Engineer: An arginine on one helix, met by all three heavy-chain loops of an antibody Fv, marks this site on a DUF2470 domain-containing protein from Salinibacterium.

The target is: MSTFSDDVVTAITNYMNTSQPGITLQIVRALGGVADAESATMTSFDEKRAVFTATVAGQESRVEVPWSHELHSRDEVRADLFLLYERATAAQGN

The starting antibody is: VH: EVQLLESGGGLVRPGGSLRLSCAASEFTFRQYAMVWVRQAPGKGLEWVSAINLFDGSTYYADSVKSRFTISRDNSKNTLYLQMNSLRAEDTAVYYCARDLGLIGTRLDLWGRGTLVTVSS VL: QSVLTQPPSVSAAPGQKVAVSCSGSSSDTGSFLVSWYQQLPGTAPKLLIYDNNKRPSGIPDRFSGSKSGTSATLGITGLQTGDEADYYCGTDGGDGSRVVFGGGTRLTVL

Structure prediction before any mutation:
């Protein structure tokens, strides 16, 4: 059994894609190694990493960004998404 | 201890203004969305406003939009609610709350509330 | 337009059980997860159930939650006079940043 239920994964990825698409893109650009990404979506996550699709000139690629540690709860997912946001912001100078 | 403490409530005339504060202690304030919830005497809970943990985007109930402004100062661990153009229907106990979830709202920590009375 | 409907009141004797319902509509599309709050007389609300059926530390297991589609239920067994309170369901308002509360249910323990 996975650490996170499908409904939790769906809810969190939907939130990031609909309400935080700019932050999602920042994470992929700064931490996912696709600095020229034009858009990004969070597609899934598990206890070890967040998974995204980045788009550059109409071409999609899979991007994985590891969590800071193995996650065991939804509270830790919130905290580590915030950490990814902070790291992405710091990498871009703000 | 982990807590939230509201202040700034009081008696004010219609059309007046108040600024509520909510002091947070013993948790990493900037990592959480924060909300204001109010409760008119004898009534249910009404969400008023929220400010997110990421870029500080703000959200308001239609009943308070344009009159109320939520803000936060992460360096002071303090949440604010500036209330302008107050009306009698704004009379309520105002609670601040910490939102522990990104989704499915988990207001896990509440202050004791501060009473705002709008009366002529 | 997200609306959560709760019965205005429920009652039962000490030792009995009750269920409190919370009904949403399909337009509540931004949330899959329901929380429940207990408000004892004269106090601030307290989180009782989150993520449909999970209890925070310190909440006894006689409180339970369940959800099916857009309907949620808070179950309370072994009722005590100290359970007399108002109970609110809550969920987000479809964008992940707003909160929608039900109208509240007054539990009387007779």
């Amino acid at each position: 059994m996975s650490t996170f239920s499908d409904d939790v994964v769906t809810a969190i990825t939907n939130y990031m894609n609909t309400s935080q698409p700019g932050i999602t893109l920042q994470i992929v650009r700064a931490l996912g190694g696709v600095a020229d990404a034009e858009s990004a979506t969070m597609t899934s996550f598990d206890e070890k990493r967040a998974v995204f699709t980045a788009t550059v000139a109409g071409q999609e690629s899979r991007v994985e960004v590891p969590w800071s540690h193995e996650l065991h709860s939804r509270d830790e997912v919130r905290a580590d998404l915030f950490l990814l946001y902070e790291r992405a912001t710091a990498a871009q100078g703000n | 201890e982990v807590q939230l403490l509201e202040s700034g409530g009081g008696l004010v005339r219609p059309g007046g203004s108040l600024r509520l504060s909510c002091a947070a202690s013993e948790f990493t304030f900037r990592q959480y969305a924060m909300v204001w919830v109010r409760q008119a005497p004898g009534k249910g809970l009404e969400w008023v406003s929220a400010i997110n943990l990421f870029d500080g985007s703000t959200y308001y109930a239609d009943s308070v939009k344009s009159r109320f402004t939520i803000s936060r100062d992460n360096s002071k661990n303090t949440l604010y609610l500036q209330m302008n153009s107050l009306r009698a229907e704004d009379t309520a106990v105002y609670y601040c709350a910490r939102d522990l979830g990104l989704i499915g709202t988990r207001l896990d920590l509440w202050g004791r509330g501060t009473l705002v009375t709008v009366s002529s | 337009q997200s609306v959560l409907t709760q019965p205005p009141s429920v009652s039962a004797a000490p030792g009995q059980k009750v269920a409190v319902s919370c009904s949403g509509s399909s337009s509540d599309t931004g949330s899959f997860l329901v929380s429940w709050y207990q408000q004892l007389p004269g106090t601030a609300p307290k989180l009782l159930i989150y993520d449909n059926n999970k209890r925070p530390s310190g909440i006894p297991d006689r409180f339970s939650g369940s959800k099916s589609g857009t309907s949620a239920t808070l179950g309370i067994t072994g009722l005590q006079t100290g359970d007399e309170a108002d109970y609110y369901c809550g969920t987000d308002g479809g964008d992940g940043s707003r909160v929608v509360f039900g109208g509240g249910t007054r539990l009387t323990v007779l």

Analyst: Every structure and binding effect here is computed, not measured. Numbering runs sequentially along each chain. Antibody residues are marked heavy or light, and unmarked residues are the target's. Each variant builds on the parent, the best design so far.

Engineer: Heavy R30 rests against F82 and forms a salt bridge with E86. What does heavy R30Y do to binding?

Analyst: Predicted binding becomes weaker. The tyrosine keeps the F82 contact but loses the salt bridge, while heavy F54 picks up Y15. A bulky ring may suit this spot less well than a flexible chain.

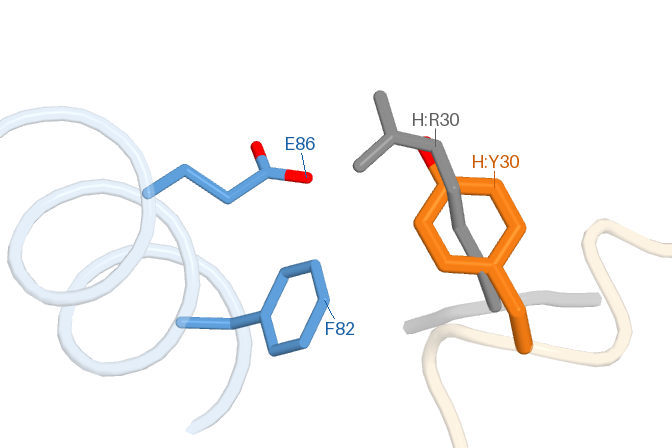
Heavy R30Y near F82 and E86, with the old side chain gray, the new one orange and target residues blue. The close-ups each come from a single predicted structure, whose polar contacts are dashed; the text counts only contacts that most of the models share.

Engineer: Heavy Y32 lies against R78 and hydrogen-bonds to it, heavy N52 grazes Q20, and heavy L100 contacts D75 and makes a backbone hydrogen bond to R78. Does binding rise with heavy Y32N/N52Y/L100F?

Analyst: No, it is predicted to fall sharply. No reliable pose emerges. Losing the ring against R78 could matter, but the changes can't be separated.

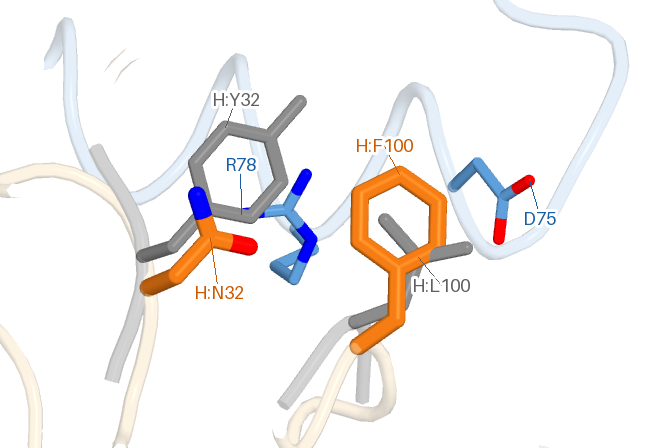
Heavy L100F and heavy Y32N near D75 and R78.

Engineer: Heavy Y32Q/G101Q replaces that same tyrosine and a glycine that brushes R74. Tell me if it compromises binding.

Analyst: Yes, modelled binding is badly compromised. The antibody's placement is uncertain, so I can only suspect the missing ring or reduced loop flexibility.

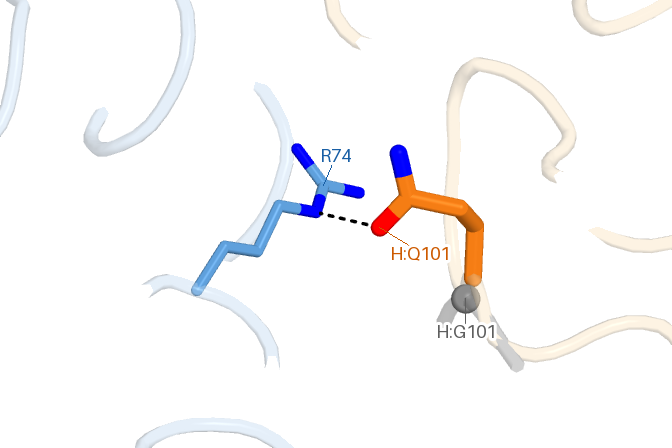
Heavy G101Q near R74.

Engineer: Heavy D55 only just reaches Y85. Is heavy D55F an upgrade over the parent?

Analyst: No, it's a predicted downgrade. The phenylalanine meets I23, Y85 and T89, with a backbone hydrogen bond to Y85, and heavy N52 gains a hydrogen bond to Y15. These added contacts don't explain the decline.

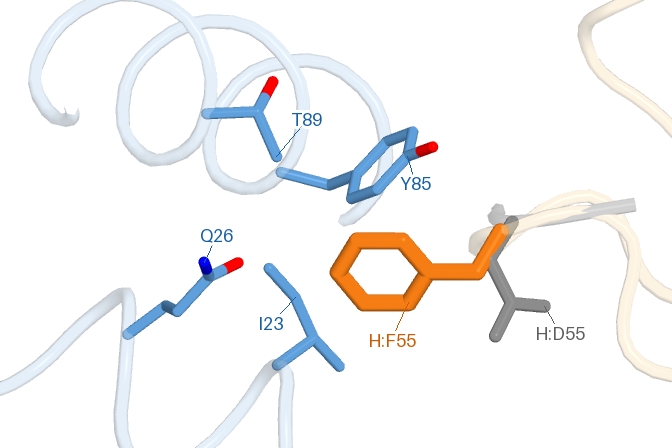
Heavy D55F near I23, Q26, Y85 and T89.

Engineer: Heavy Y32 holds R78, light F32 skims D7 and T10, and light G96 grazes Y15. What follows from heavy Y32N with light F32I/G96S?

Analyst: Computed binding becomes weaker. Neither heavy N32 nor light I32 keeps a stable contact, though light S96 and heavy F54 settle against Y15. The lost hold on R78 is a plausible cause, but it isn't isolated.

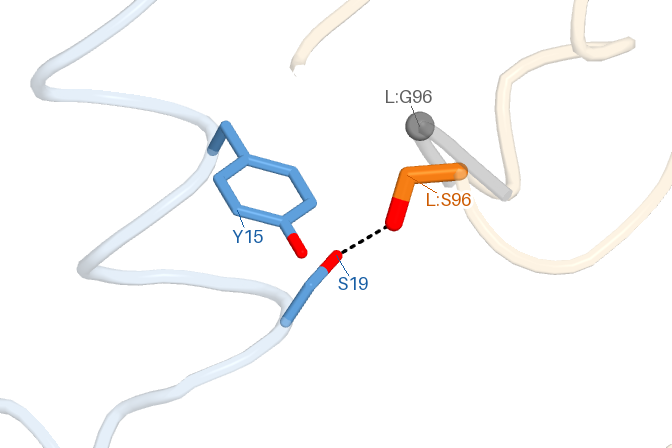
Light G96S near Y15 and S19.

Engineer: Heavy L102 lies against Y15 and R78, light D51 forms a salt bridge with R74, and light G96 borders Y15. Determine whether binding rises after heavy L102I with light D51E/G96N.

Analyst: No, it falls steeply in the prediction, leaving no trustworthy pose. Two changes are conservative, so exact shape and reach may matter, or the glycine's position may not accommodate asparagine.

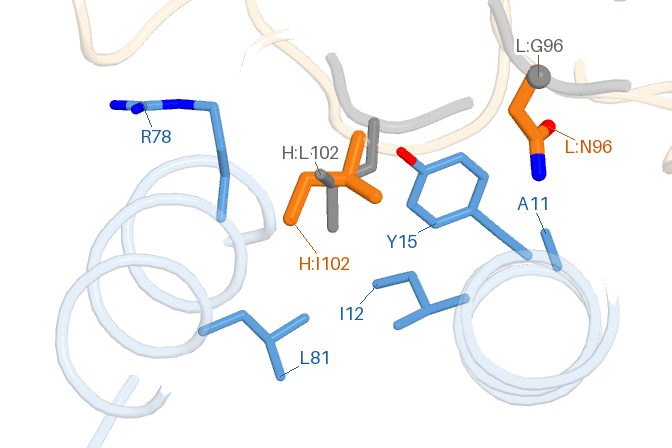
Heavy L102I and light G96N near A11, I12, Y15, R78 and L81.

Engineer: Does heavy L102D alone, replacing that leucine against Y15 and R78, compromise binding?

Analyst: Yes, predicted binding suffers. The aspartate keeps Y15 and pairs with R74, and neighbours gain some contacts. However, heavy L100 loses D75 and its backbone bond to R78, and heavy I103 loses Y15. The charge seems to rearrange the loop at a cost the new salt bridge doesn't repay.

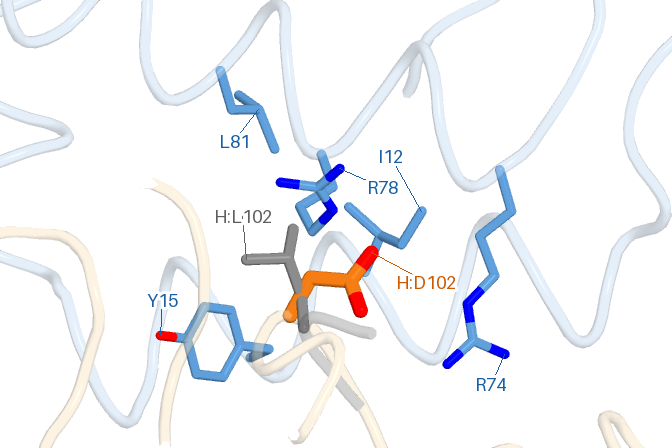
Heavy L102D near Y15, R74 and R78.

Engineer: Heavy Y32L with light D51W/G96F replaces the tyrosine on R78, the aspartate on R74 and the glycine beside Y15. Is that an upgrade?

Analyst: No, it's a large computed downgrade, without a dependable pose. Both arginines lose a polar partner and two large rings need room, any of which might be responsible.

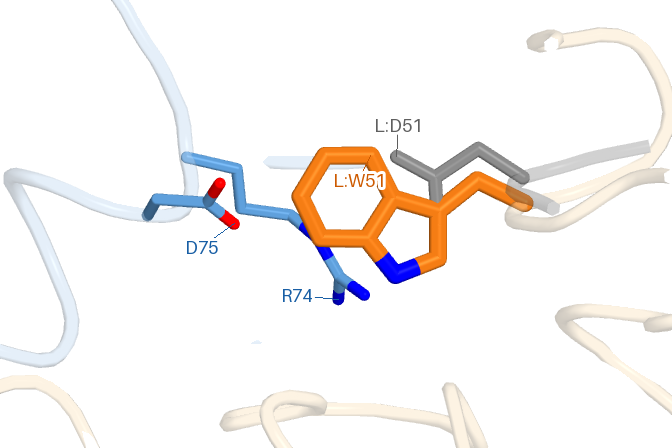
Light D51W near R74 and D75, with the variant laid onto the parent's pose.

Engineer: Heavy N52 and light L33 make only glancing contact with Q20 and R74, respectively, while heavy Y32 engages R78. What is the consequence of heavy Y32L/N52D with light L33I?

Analyst: Binding is expected to become much weaker, and the pose is unresolved. Every variant lacking heavy Y32 fares worse, which suggests it matters, although it never changes alone.

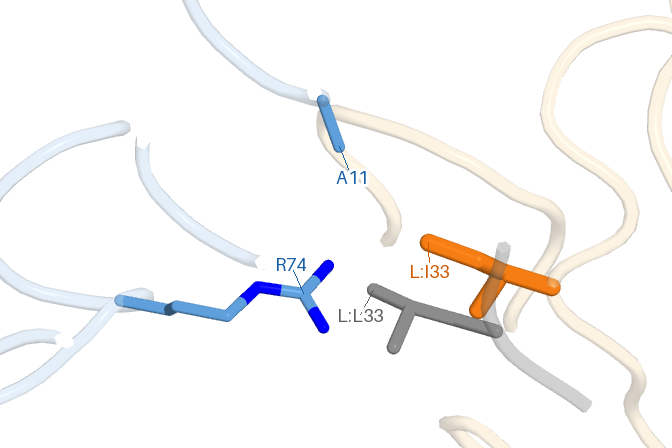
Light L33I near A11 and R74.

Engineer: Light D95 makes a backbone hydrogen bond to S19. Does binding rise after light D95K?

Analyst: Yes, predicted binding rises, and this becomes the parent. The lysine only brushes S19, whose backbone bond passes to light G96, and heavy R106 loses its salt bridge with D75. The loop may sit more comfortably, but the contacts offer no clear explanation.

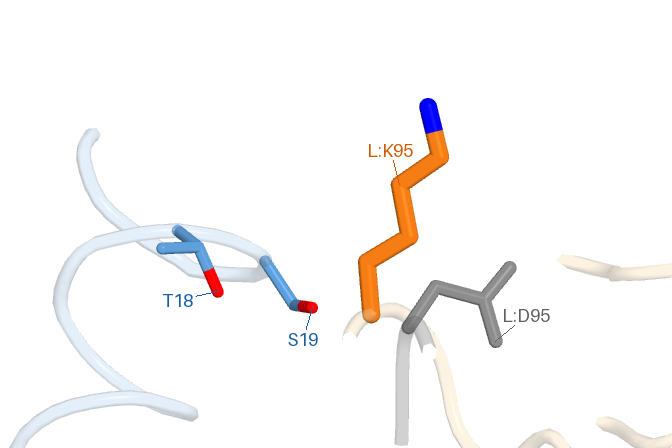
Light D95K near T18 and S19.

Engineer: In this parent, heavy I103 rests on A11 and Y15, and heavy R106 hardly reaches R74 and D75. Tell me if heavy I103Q/R106D compromises binding.

Analyst: It doesn't; it strengthens modelled binding, and both changes carry forward. Heavy Q103 keeps Y15 and hydrogen-bonds to R74 and the A11 backbone, while heavy D106 forms a salt bridge with R74. Heavy L102 gains I12, and light G96 loses its S19 bond. Removing a positive charge and adding polarity near R74 probably suits that arginine, though neither change earns the credit alone.

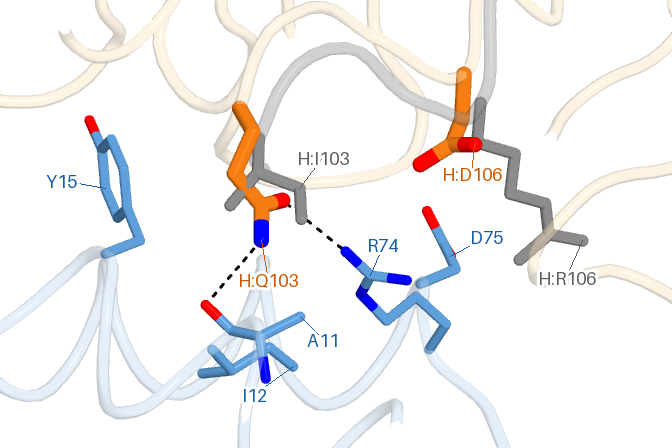
Heavy I103Q/R106D near A11, Y15, R74 and D75.

Engineer: Heavy R30 still engages F82 and E86, and light S31 skims D7, T10 and A11. Is heavy R30A with light S31G an upgrade?

Analyst: No, it's a sideways move in the prediction, so the parent stays. The alanine grazes F82 and the glycine has no lasting contact. The E86 salt bridge looks dispensable, so the earlier tyrosine's trouble may be its bulk.

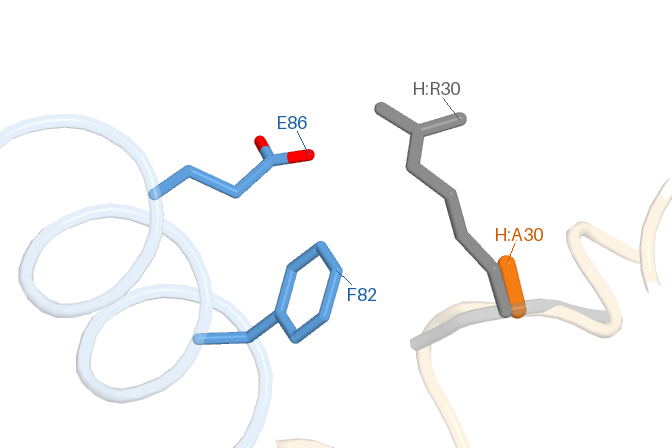
Heavy R30A near F82 and E86.

Engineer: Heavy F54 nestles among M16, Q20, I23, L81, F82 and Y85, with a backbone bond to Y85. Light D51 touches V8 and pairs with R74. What does heavy F54Y with light D51V do?

Analyst: Predicted binding becomes far weaker. The tyrosine loses M16 and L81, the valine touches R74 without a salt bridge, and heavy L53 comes off R78. A hydroxyl may be unwelcome in that largely hydrophobic pocket, but the lost charge pair could matter as much.

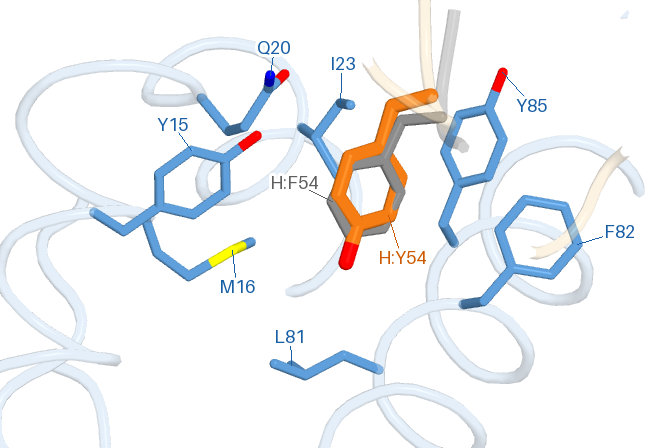
Heavy F54Y near M16, Q20, I23, L81, F82 and Y85.

Engineer: Heavy Q103 contacts A11, Y15 and R74, and heavy D106 pairs with R74. Determine whether binding rises after heavy Q103S/D106G.

Analyst: No, computed binding stays about flat, and the parent is kept. The serine retains only Y15 and the glycine has no stable contact, while light L33 loses A11. Heavy T105 now lies against R74 and hydrogen-bonds to it. That may compensate, or the earlier gain may owe more to removing the original residues than to the new bonds.

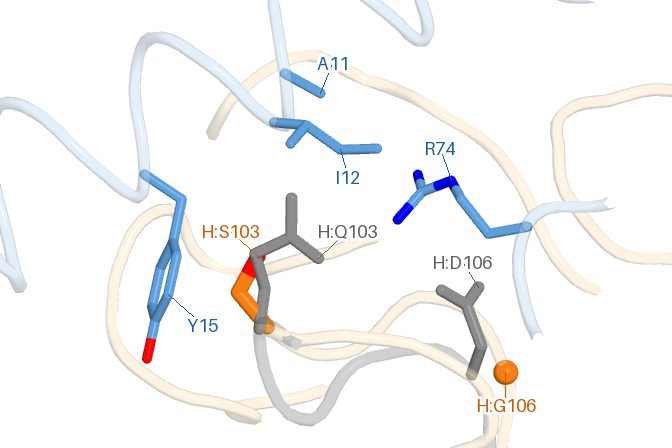
Heavy Q103S/D106G near A11, I12, Y15 and R74.

Engineer: Heavy L100 contacts D75 and R78, light D92 has no consistent contact, and light S97 brushes Y15. Does heavy L100F with light D92E/S97P compromise binding?

Analyst: It doesn't; predicted binding strengthens, making this the parent. Heavy F100 keeps the leucine's contacts, light E92 grazes A11 and Y15, and light P97 grazes Y15. Heavy N52 and heavy Y59 gain hydrogen bonds to Q20, and heavy D55 meets I23. Meanwhile heavy L102 loses I12, heavy Q103 its A11 bond, and light K67 a salt bridge with D7. The antibody may be seated a little differently, with no single change clearly responsible. Heavy L100F is evidently tolerated here, which points to its companions in the earlier variant.

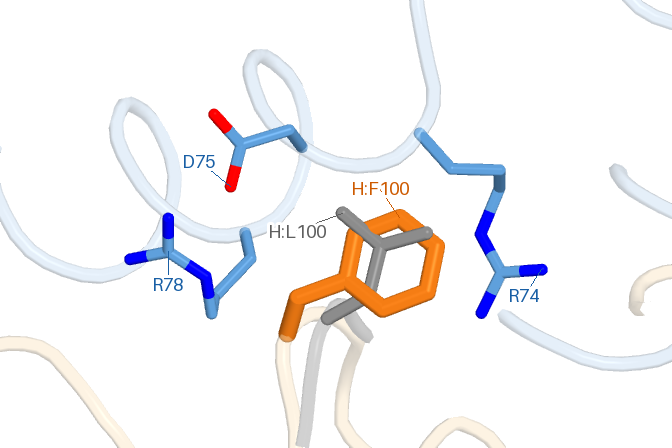
Heavy L100F near R74, D75 and R78.

Engineer: Which design comes out best overall?

Analyst: The one carrying heavy L100F/I103Q/R106D and light D92E/D95K/S97P. It is predicted to bind far better than the start, with a confidently modelled interface.

Its sequence is: VH: EVQLLESGGGLVRPGGSLRLSCAASEFTFRQYAMVWVRQAPGKGLEWVSAINLFDGSTYYADSVKSRFTISRDNSKNTLYLQMNSLRAEDTAVYYCARDFGLQGTDLDLWGRGTLVTVSS VL: QSVLTQPPSVSAAPGQKVAVSCSGSSSDTGSFLVSWYQQLPGTAPKLLIYDNNKRPSGIPDRFSGSKSGTSATLGITGLQTGDEADYYCGTEGGKGPRVVFGGGTRLTVL

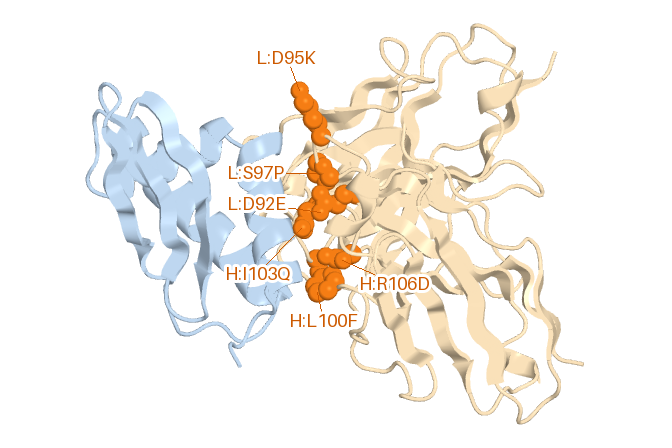
The whole final complex, with the target pale blue, the antibody pale orange and side chains that differ from the start as orange spheres.

Engineer: What does this target want from a binder?

Analyst: The predictions favor surrounding R78 with a tyrosine at heavy 32, leucines at heavy 53 and 102, and backbone hydrogen bonds from heavy 31 and 100. They favor phenylalanine at heavy 54, in the pocket lined by M16, L81 and F82. Around R74 they prefer acidic or neutral partners: aspartate at light 51, a polar residue at heavy 103, and aspartate or glycine over arginine at heavy 106. Much of this rests on grouped changes, whereas lysine at light 95 helps by itself.

They disfavor tyrosine at heavy 30, phenylalanine at heavy 55 and aspartate at heavy 102, along with every combination that replaces heavy Y32, heavy F54, light D51 or light G96. Extra contacts or a new salt bridge are not enough to ensure better predicted binding.